The target is fructokinase, with this sequence: MKQLIDGVWEYSLINPNGFTLNVETMKPVKYGISVAYKETQDSFGKESLNRVINHALEHSKTVGGWFDTDSNRYYFDSVKIFKNSEIDKAIEFAKNHNQLAIYDLTNIKEIRIK

The starting binder had this sequence: QPSPKQLRKMIQKELALTAALYSKGSAAYKEAFTAVMTEAHAINEDGNKAELEEALRKLRELRAYGERQ

Backbone model:
């Protein structure tokens, strides 16, 4: 676990603007729609990675990172990846997880819900 | 003198520029990179003005070191 935490943290340092990473393969996820799980909401900084990575390993094996310029914090999410053709399922999942937005990795844009 | 908000914007810019040098860096650069970048993120979250100024100086020094490698 410590080695994986350090690896994901270093990946965030290399990608200051954000990333989506499969934590089993350590390969970036470049396509699809990313939706955060509610259970890891508001997780930021290196100290949050233990909780986020453990959740991801038990669910979709994928961690997202993003920097919030309003708070100056680097956030991490356990995420589920949907195909772009599954956008309706992604929106439904987001609503069930109280998410206000989903992220289209393929088209590099955020989609607001409601 | 730049405000804390302006300093944080400068730090974010330096973080990106410094990160771009990582793949070409020596082992020594990569070790210093991790230490300096980790500290910079912590200071960017909660630092006072003096701490932000020092973090910016350290980031610029790291980038200059990486460019000379």
């Amino acid at each position: 676990m410590k080695q994986l935490i350090d690896g994901v943290w270093e990946y965030s340092l290399i990608n200051p603007n954000g990333f989506t990473l499969n934590v089993e393969t350590m390969k970036p996820v470049k396509y699809g729609i990313s939706v955060a799980y509610k259970e890891t909401q508001d997780s930021f900084g290196k100290e949050s990675l233990n909780r986020v990575i453990n959740h991801a390993l038990e669910h979709s094996k994928t961690v997202g990172g993003w920097f919030d310029t309003d708070s100056n914090r680097y956030y991490f999410d356990s995420v589920k990846i949907f195909k772009n053709s599954e956008i309706d399922k992604a929106i439904e999942f987001a609503k069930n997880h109280n998410q206000l937005a989903i992220y289209d990795l393929t088209n590099i844009k955020e989609i607001r819900i409601k | 003198q730049p405000s804390p908000k302006q300093l944080r914007k400068m730090i974010q810019k330096e973080l990106a520029l410094t990160a771009a040098l990582y793949s070409k860096g020596s082992a020594a650069y990569k070790e210093a990179f991790t230490a300096v970048m980790t500290e910079a993120h912590a200071i960017n979250e909660d630092g006072n003005k003096a701490e932000l100024e020092e973090a910016l100086r350290k980031l610029r020094e790291l980038r200059a070191y990486g460019e000379r490698q």

All structures and outcomes here are computational predictions, and none was measured in an assay.

## Round 1: Leu15→Met

Leu15, on the binder's first helix, only grazed Pro16 in a target loop. Per the model, Leu15→Met probably raised affinity, and the variant became the parent, the design on which further changes were made.

Methionine also just brushed that proline. Elsewhere, binder Gln12 gained a hydrogen bond to target Asn72, and binder Tyr22 and His41 settled against target Glu10 and Tyr74 respectively, while binder Phe33 left target Ile14. The benefit may have come from a small reseating of the interface.

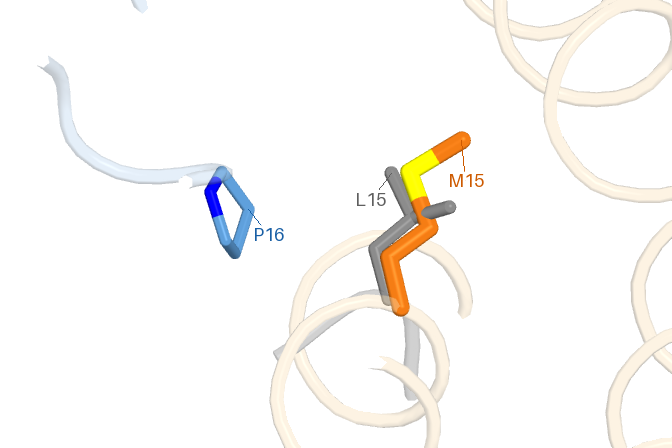
Leu15→Met beside target Pro16, with the old side chain gray, the new one orange and the target's residues blue. In every panel, a dashed line is a polar contact in that particular model; a bond that most other predictions lack is treated as absent in the text.

## Round 2: Phe33→Val

Phe33, on the binder's second helix, rested against Leu13 in a target helix. With Phe33→Val in place, predicted binding was far weaker than the parent's. The variant could not be placed reliably on the target. Valine may be too short to cover the hydrophobic surface that the ring reached.

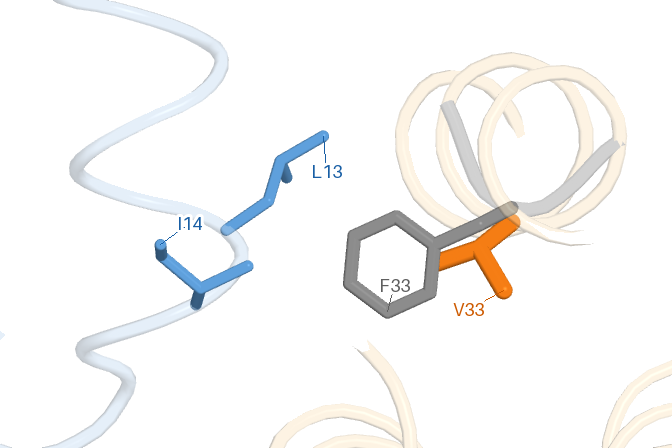
Phe33→Val near target Leu13 and Ile14.

## Round 3: His41→Asn

His41, also on the second helix, lay against target Trp9, Leu13 and Tyr74. Following His41→Asn, modelled binding was sharply reduced. No trustworthy arrangement of the complex emerged, but the smaller, polar amide plausibly could not span these bulky residues.

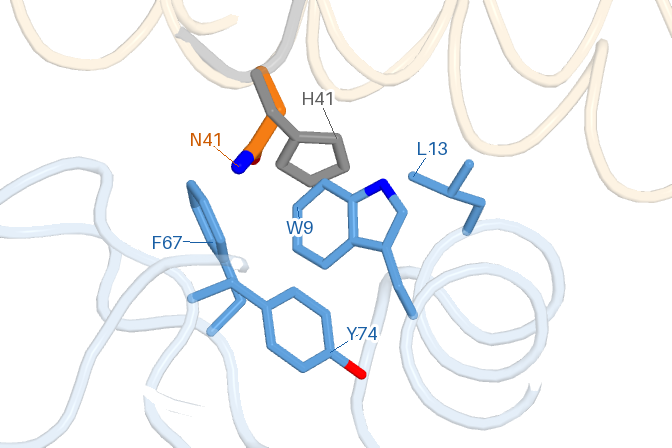
His41→Asn, overlaid on the parent's pose, with target Trp9, Leu13, Phe67 and Tyr74.

## Round 4: Arg8→Val

Arg8, early in the first helix, touched Asn72 on a target strand. Between the parent and the Arg8→Val variant, neither was clearly the better predicted binder, so the parent stayed.

Valine kept the contact, suggesting that it needs no positive charge. Binder Gln12 moved its hydrogen bond from target Asn72 to the backbone of target Pro16. Binder Met15 and Phe33 gained packing, while binder Tyr22 lost some.

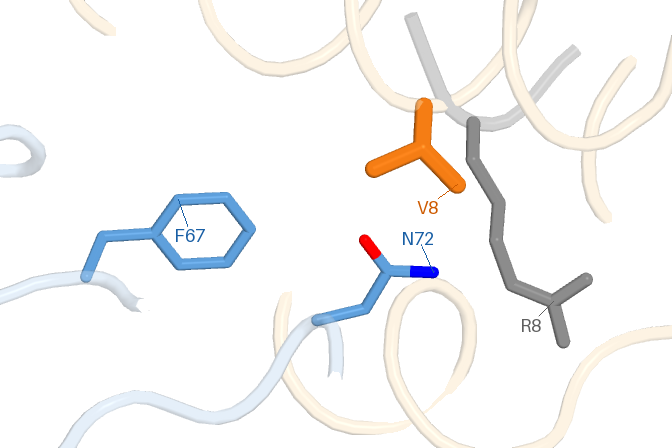
Arg8→Val near target Phe67 and Asn72.

## Round 5: Ala16→Val

Ala16, on the first helix, scarcely reached target Pro16. The Ala16→Val change boosted predicted affinity and was carried forward alongside Met15.

Valine sat snugly against the proline, although binder Gln12 lost its hydrogen bond to target Asn72. The two extra methyl groups probably filled a gap beside the nonpolar proline ring.

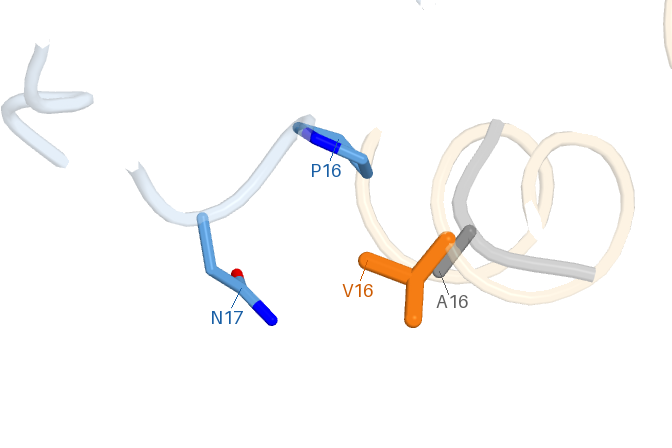
Ala16→Val beside target Pro16 and Asn17.

## Round 6: Arg8→Met

In the new parent, binder Arg8 still leaned on target Asn72. The model indicated that Arg8→Met probably lowered affinity.

Methionine preserved that contact, while binder Tyr22 stopped packing against target Glu10. The same loss had accompanied valine without a penalty, so the contacts do not explain this result.

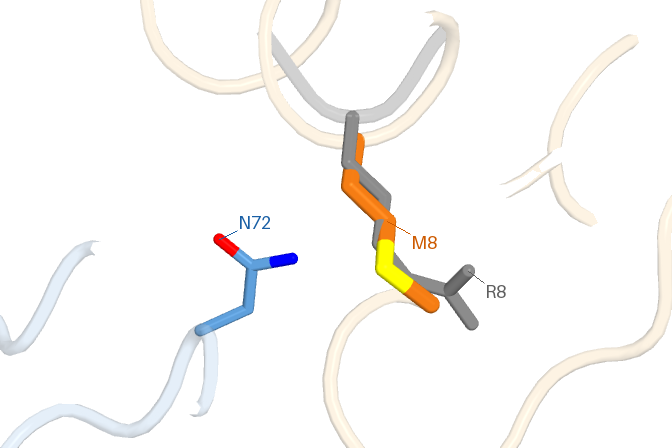
Arg8→Met next to target Asn72.

## Round 7: Ala19→Lys

Ala19, on the first helix, nestled against target Ile14 and Pro16. With Ala19→Lys in place, the target was predicted to be engaged far less well than by the parent.

Lysine touched the same pair, but binder Tyr22 and Thr34 both lost their hydrogen bonds to target Glu10, and the tyrosine lost its packing there too. A long, charged side chain in this tight nonpolar spot probably pushed the neighbouring surfaces apart.

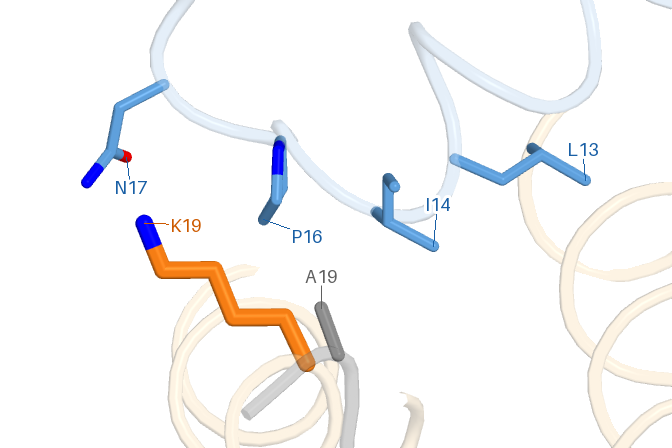
Ala19→Lys among target Leu13, Ile14, Pro16 and Asn17.

## Round 8: Ala19→Leu

Leucine next replaced the same binder alanine beside target Ile14 and Pro16. After Ala19→Leu, computed binding fell steeply, and the variant's position on the target was uncertain. Since a hydrophobic replacement also fared badly, size seems the likelier constraint here than charge.

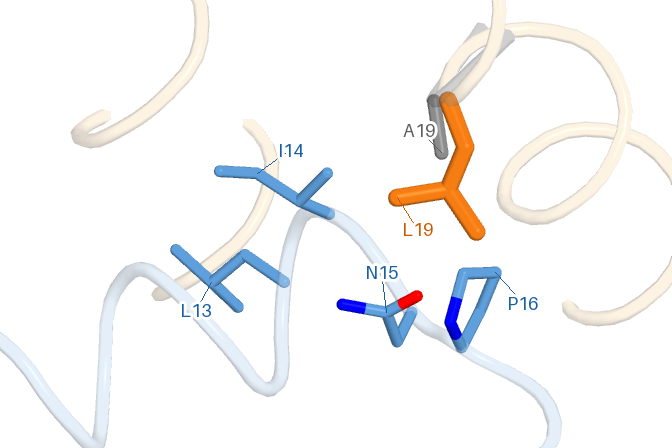
Ala19→Leu, overlaid on the parent's pose, with target Leu13, Ile14, Asn15 and Pro16.

## Round 9: His41→Phe

In this parent, binder His41 contacted target Trp9 and Tyr74. Of the parent and the His41→Phe variant, neither had a clear edge in predicted binding, and histidine was retained.

Phenylalanine kept both contacts and added target Ser12, Leu13 and Pro16. Binder Met15 and Met37 also closed on that proline, and binder Glu45 formed a salt bridge with target Arg73. Why this brought no gain is unclear, but a broader footprint need not make a better design.

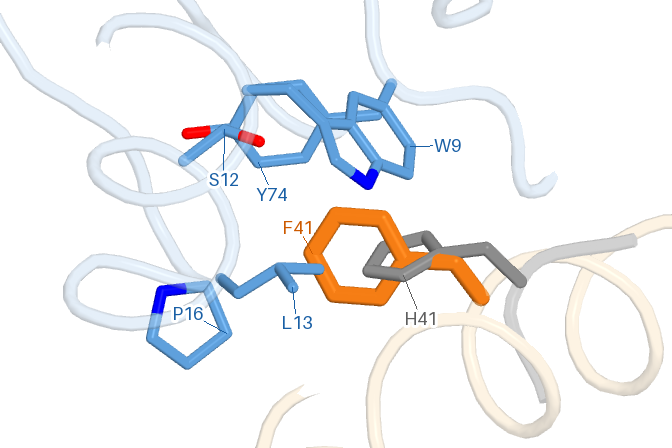
His41→Phe among target Trp9, Ser12, Leu13, Pro16 and Tyr74.

## Round 10: Glu45→Phe

Glu45, on the second helix, lay along Arg73 on a target strand. The Glu45→Phe change severely compromised predicted affinity.

The ring reached target Phe44, Asn72 and Arg73, and binder His41 regained target Leu13. Even so, removing a negative charge beside the arginine probably cost more than the added packing returned.

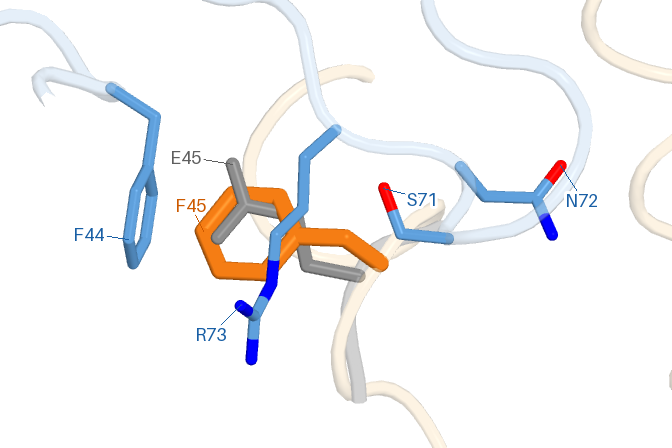
Glu45→Phe near target Phe44, Ser71, Asn72 and Arg73.

## Round 11: Met37→Gln

Met37, on the second helix, pressed against target Leu13. According to the model, Met37→Gln probably weakened binding.

Glutamine touched the same leucine, and no other contacts shifted. The two side chains are similar in length, so the likely cost was placing a polar amide against a surface that offers it no hydrogen bonds.

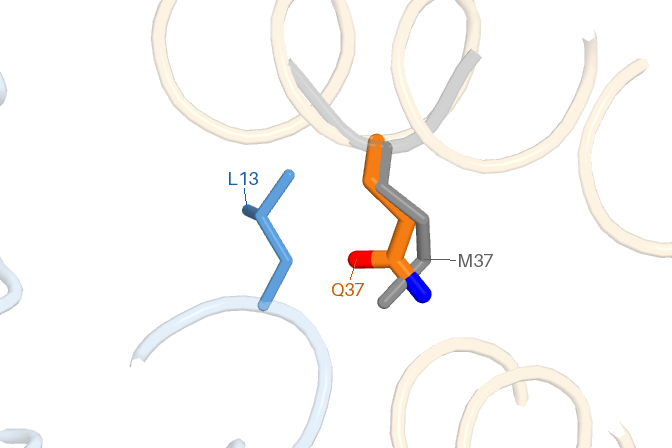
Met37→Gln beside target Leu13.

## Round 12: Thr34→Tyr

Thr34, on the second helix, was hydrogen-bonded to Glu10 in the target helix. With Thr34→Tyr in place, the modelled target was held about as well as by the parent, and the change was not kept.

Tyrosine gave up that bond, but lay across target Trp9, Glu10 and Leu13 and hydrogen-bonded to target Lys46. Binder Tyr22 lost its packing against the glutamate. The gains and losses may have roughly cancelled.

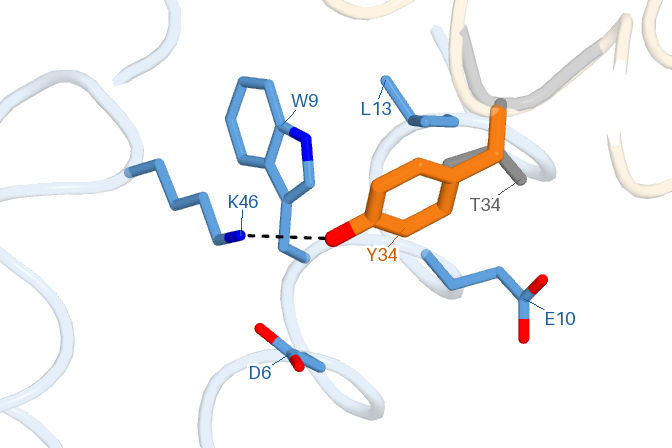
Thr34→Tyr with target Asp6, Trp9, Glu10, Leu13 and Lys46.

## Round 13: Tyr22→Ile

Tyr22, on the first helix, hydrogen-bonded to target Glu10 and rested against both it and target Ile14. Following Tyr22→Ile, predicted binding was greatly reduced.

Isoleucine kept only the contact with target Ile14, and binder Thr34 also lost its bond to the glutamate. Hydrophobic contact alone apparently could not replace a ring that delivers a hydroxyl to a carboxylate.

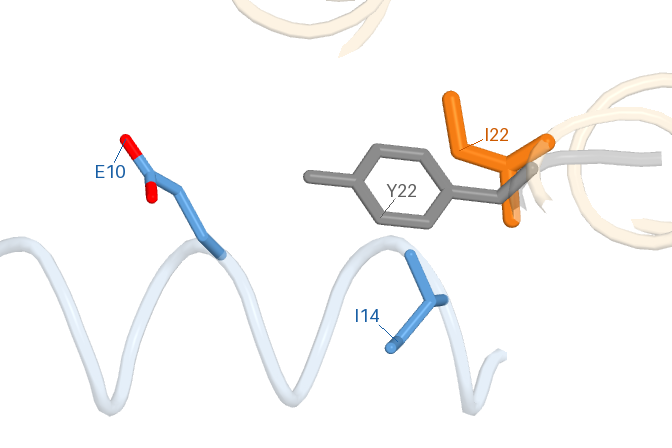
Tyr22→Ile beside target Glu10 and Ile14.

## Round 14: Tyr22→Ser

Serine then replaced the binder tyrosine that spanned target Glu10 and Ile14. Of the parent and the Tyr22→Ser variant, the better predicted binder was the parent, by a wide margin.

Serine hardly reached target Ile14, and neither it nor binder Thr34 bonded to target Glu10. A hydroxyl on so short a side chain probably sits too far away to help.

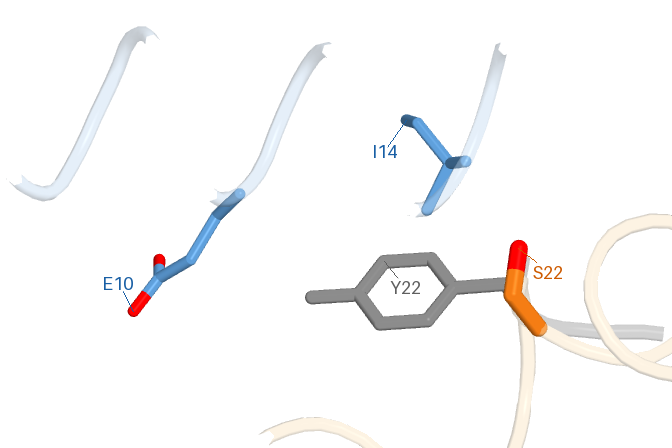
Tyr22→Ser beside target Glu10 and Ile14.

## Round 15: Asn44→Phe

Asn44, on the second helix, made only glancing contact with target Phe67 and Asn72. The Asn44→Phe change cut expected affinity heavily.

The ring pressed against both residues, binder His41 gained target Leu13, and binder Tyr22 lost its packing against target Glu10. Crowding against the target strands is possible, but the contacts do not account for so large a drop.

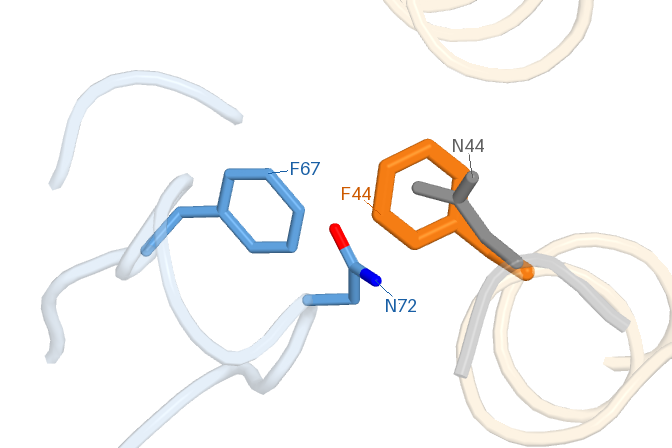
Asn44→Phe near target Phe67 and Asn72.

## Round 16: Phe33→Val

The change from round 2 recurred, now in the parent carrying Val16, where binder Phe33 still touched target Leu13. Per the model, Phe33→Val again lowered affinity greatly.

Valine made no consistent contact with the target. Binder Thr34 picked up target Leu13 but lost its hydrogen bond to target Glu10. This supports the idea that the position needs a long hydrophobic reach.

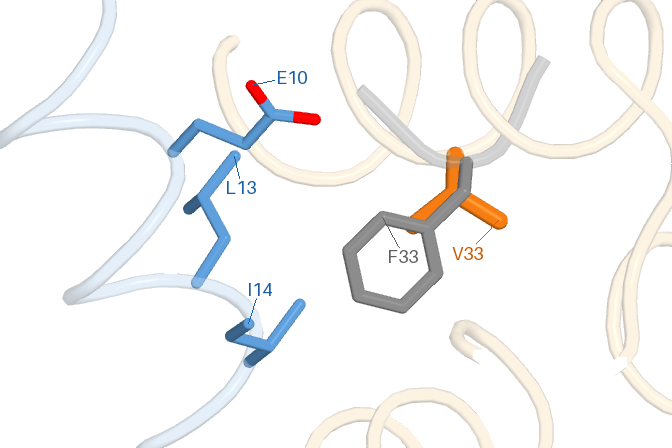
Phe33→Val with target Glu10, Leu13 and Ile14.

## Round 17: His41→Arg

Binder His41 still sat against target Trp9 and Tyr74. With His41→Arg in place, the target was predicted to be engaged better than by the parent, and the change was kept.

Arginine retained both aromatic contacts, lay against target Ser12, and hydrogen-bonded to that serine's side chain and backbone. Elsewhere, binder Met15 met target Pro16, binder Glu45 hydrogen-bonded to the backbone of target Tyr74, and binder Asp46 formed a salt bridge with target Arg73. Arginine probably supplied both the reach that asparagine lacked and the hydrogen-bond donors that phenylalanine lacked.

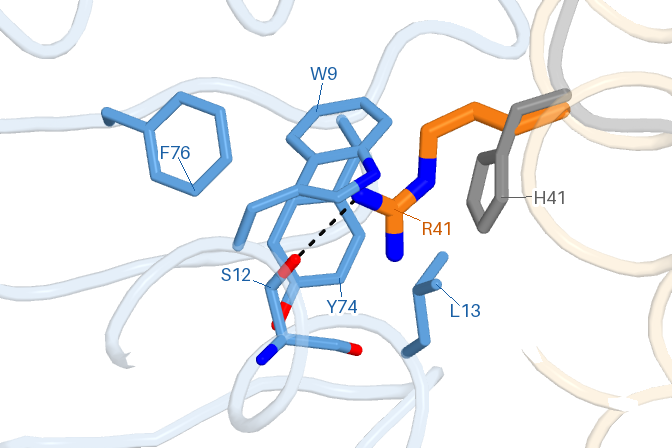
His41→Arg among target Trp9, Ser12, Leu13, Tyr74 and Phe76.

## What the target wants

The best design carried Leu15→Met/Ala16→Val/His41→Arg. Its interface was modelled with confidence, and its predicted binding was far better than the starting binder's.

Its sequence was: QPSPKQLRKMIQKEMVLTAALYSKGSAAYKEAFTAVMTEARAINEDGNKAELEEALRKLRELRAYGERQ

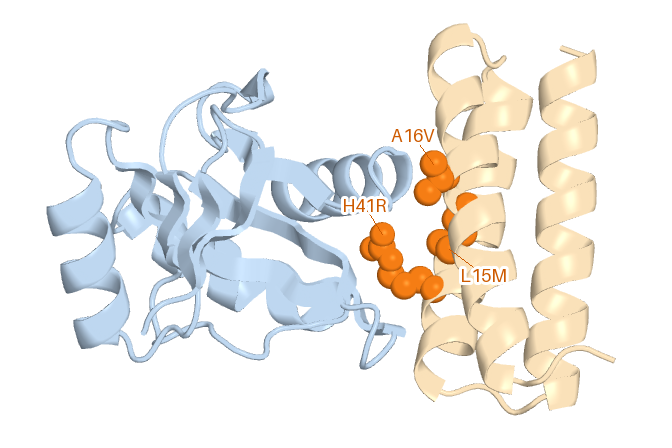
The final complex, with the target pale blue, the binder pale orange and Leu15→Met/Ala16→Val/His41→Arg as orange spheres.

The predictions favor hydrophobic cover for target Leu13, Ile14 and Pro16, supplied by a large Phe33, a nonpolar Met37, a compact Val16 and a small Ala19 on the binder, with Met15 alongside. Around this patch they favor well-placed polar groups: binder Tyr22 bonded to target Glu10, binder Arg41 reaching past target Trp9 and Tyr74 to Ser12, and acidic side chains near target Arg73.

The binder tolerated tyrosine at 34, phenylalanine at 41 and valine at 8, though methionine at 8 fared worse. The predictions argue against bulky replacements at binder positions 19 and 44, shorter side chains at 22, 33 and 41, a polar amide at 37, and an aromatic ring in place of the acid at 45.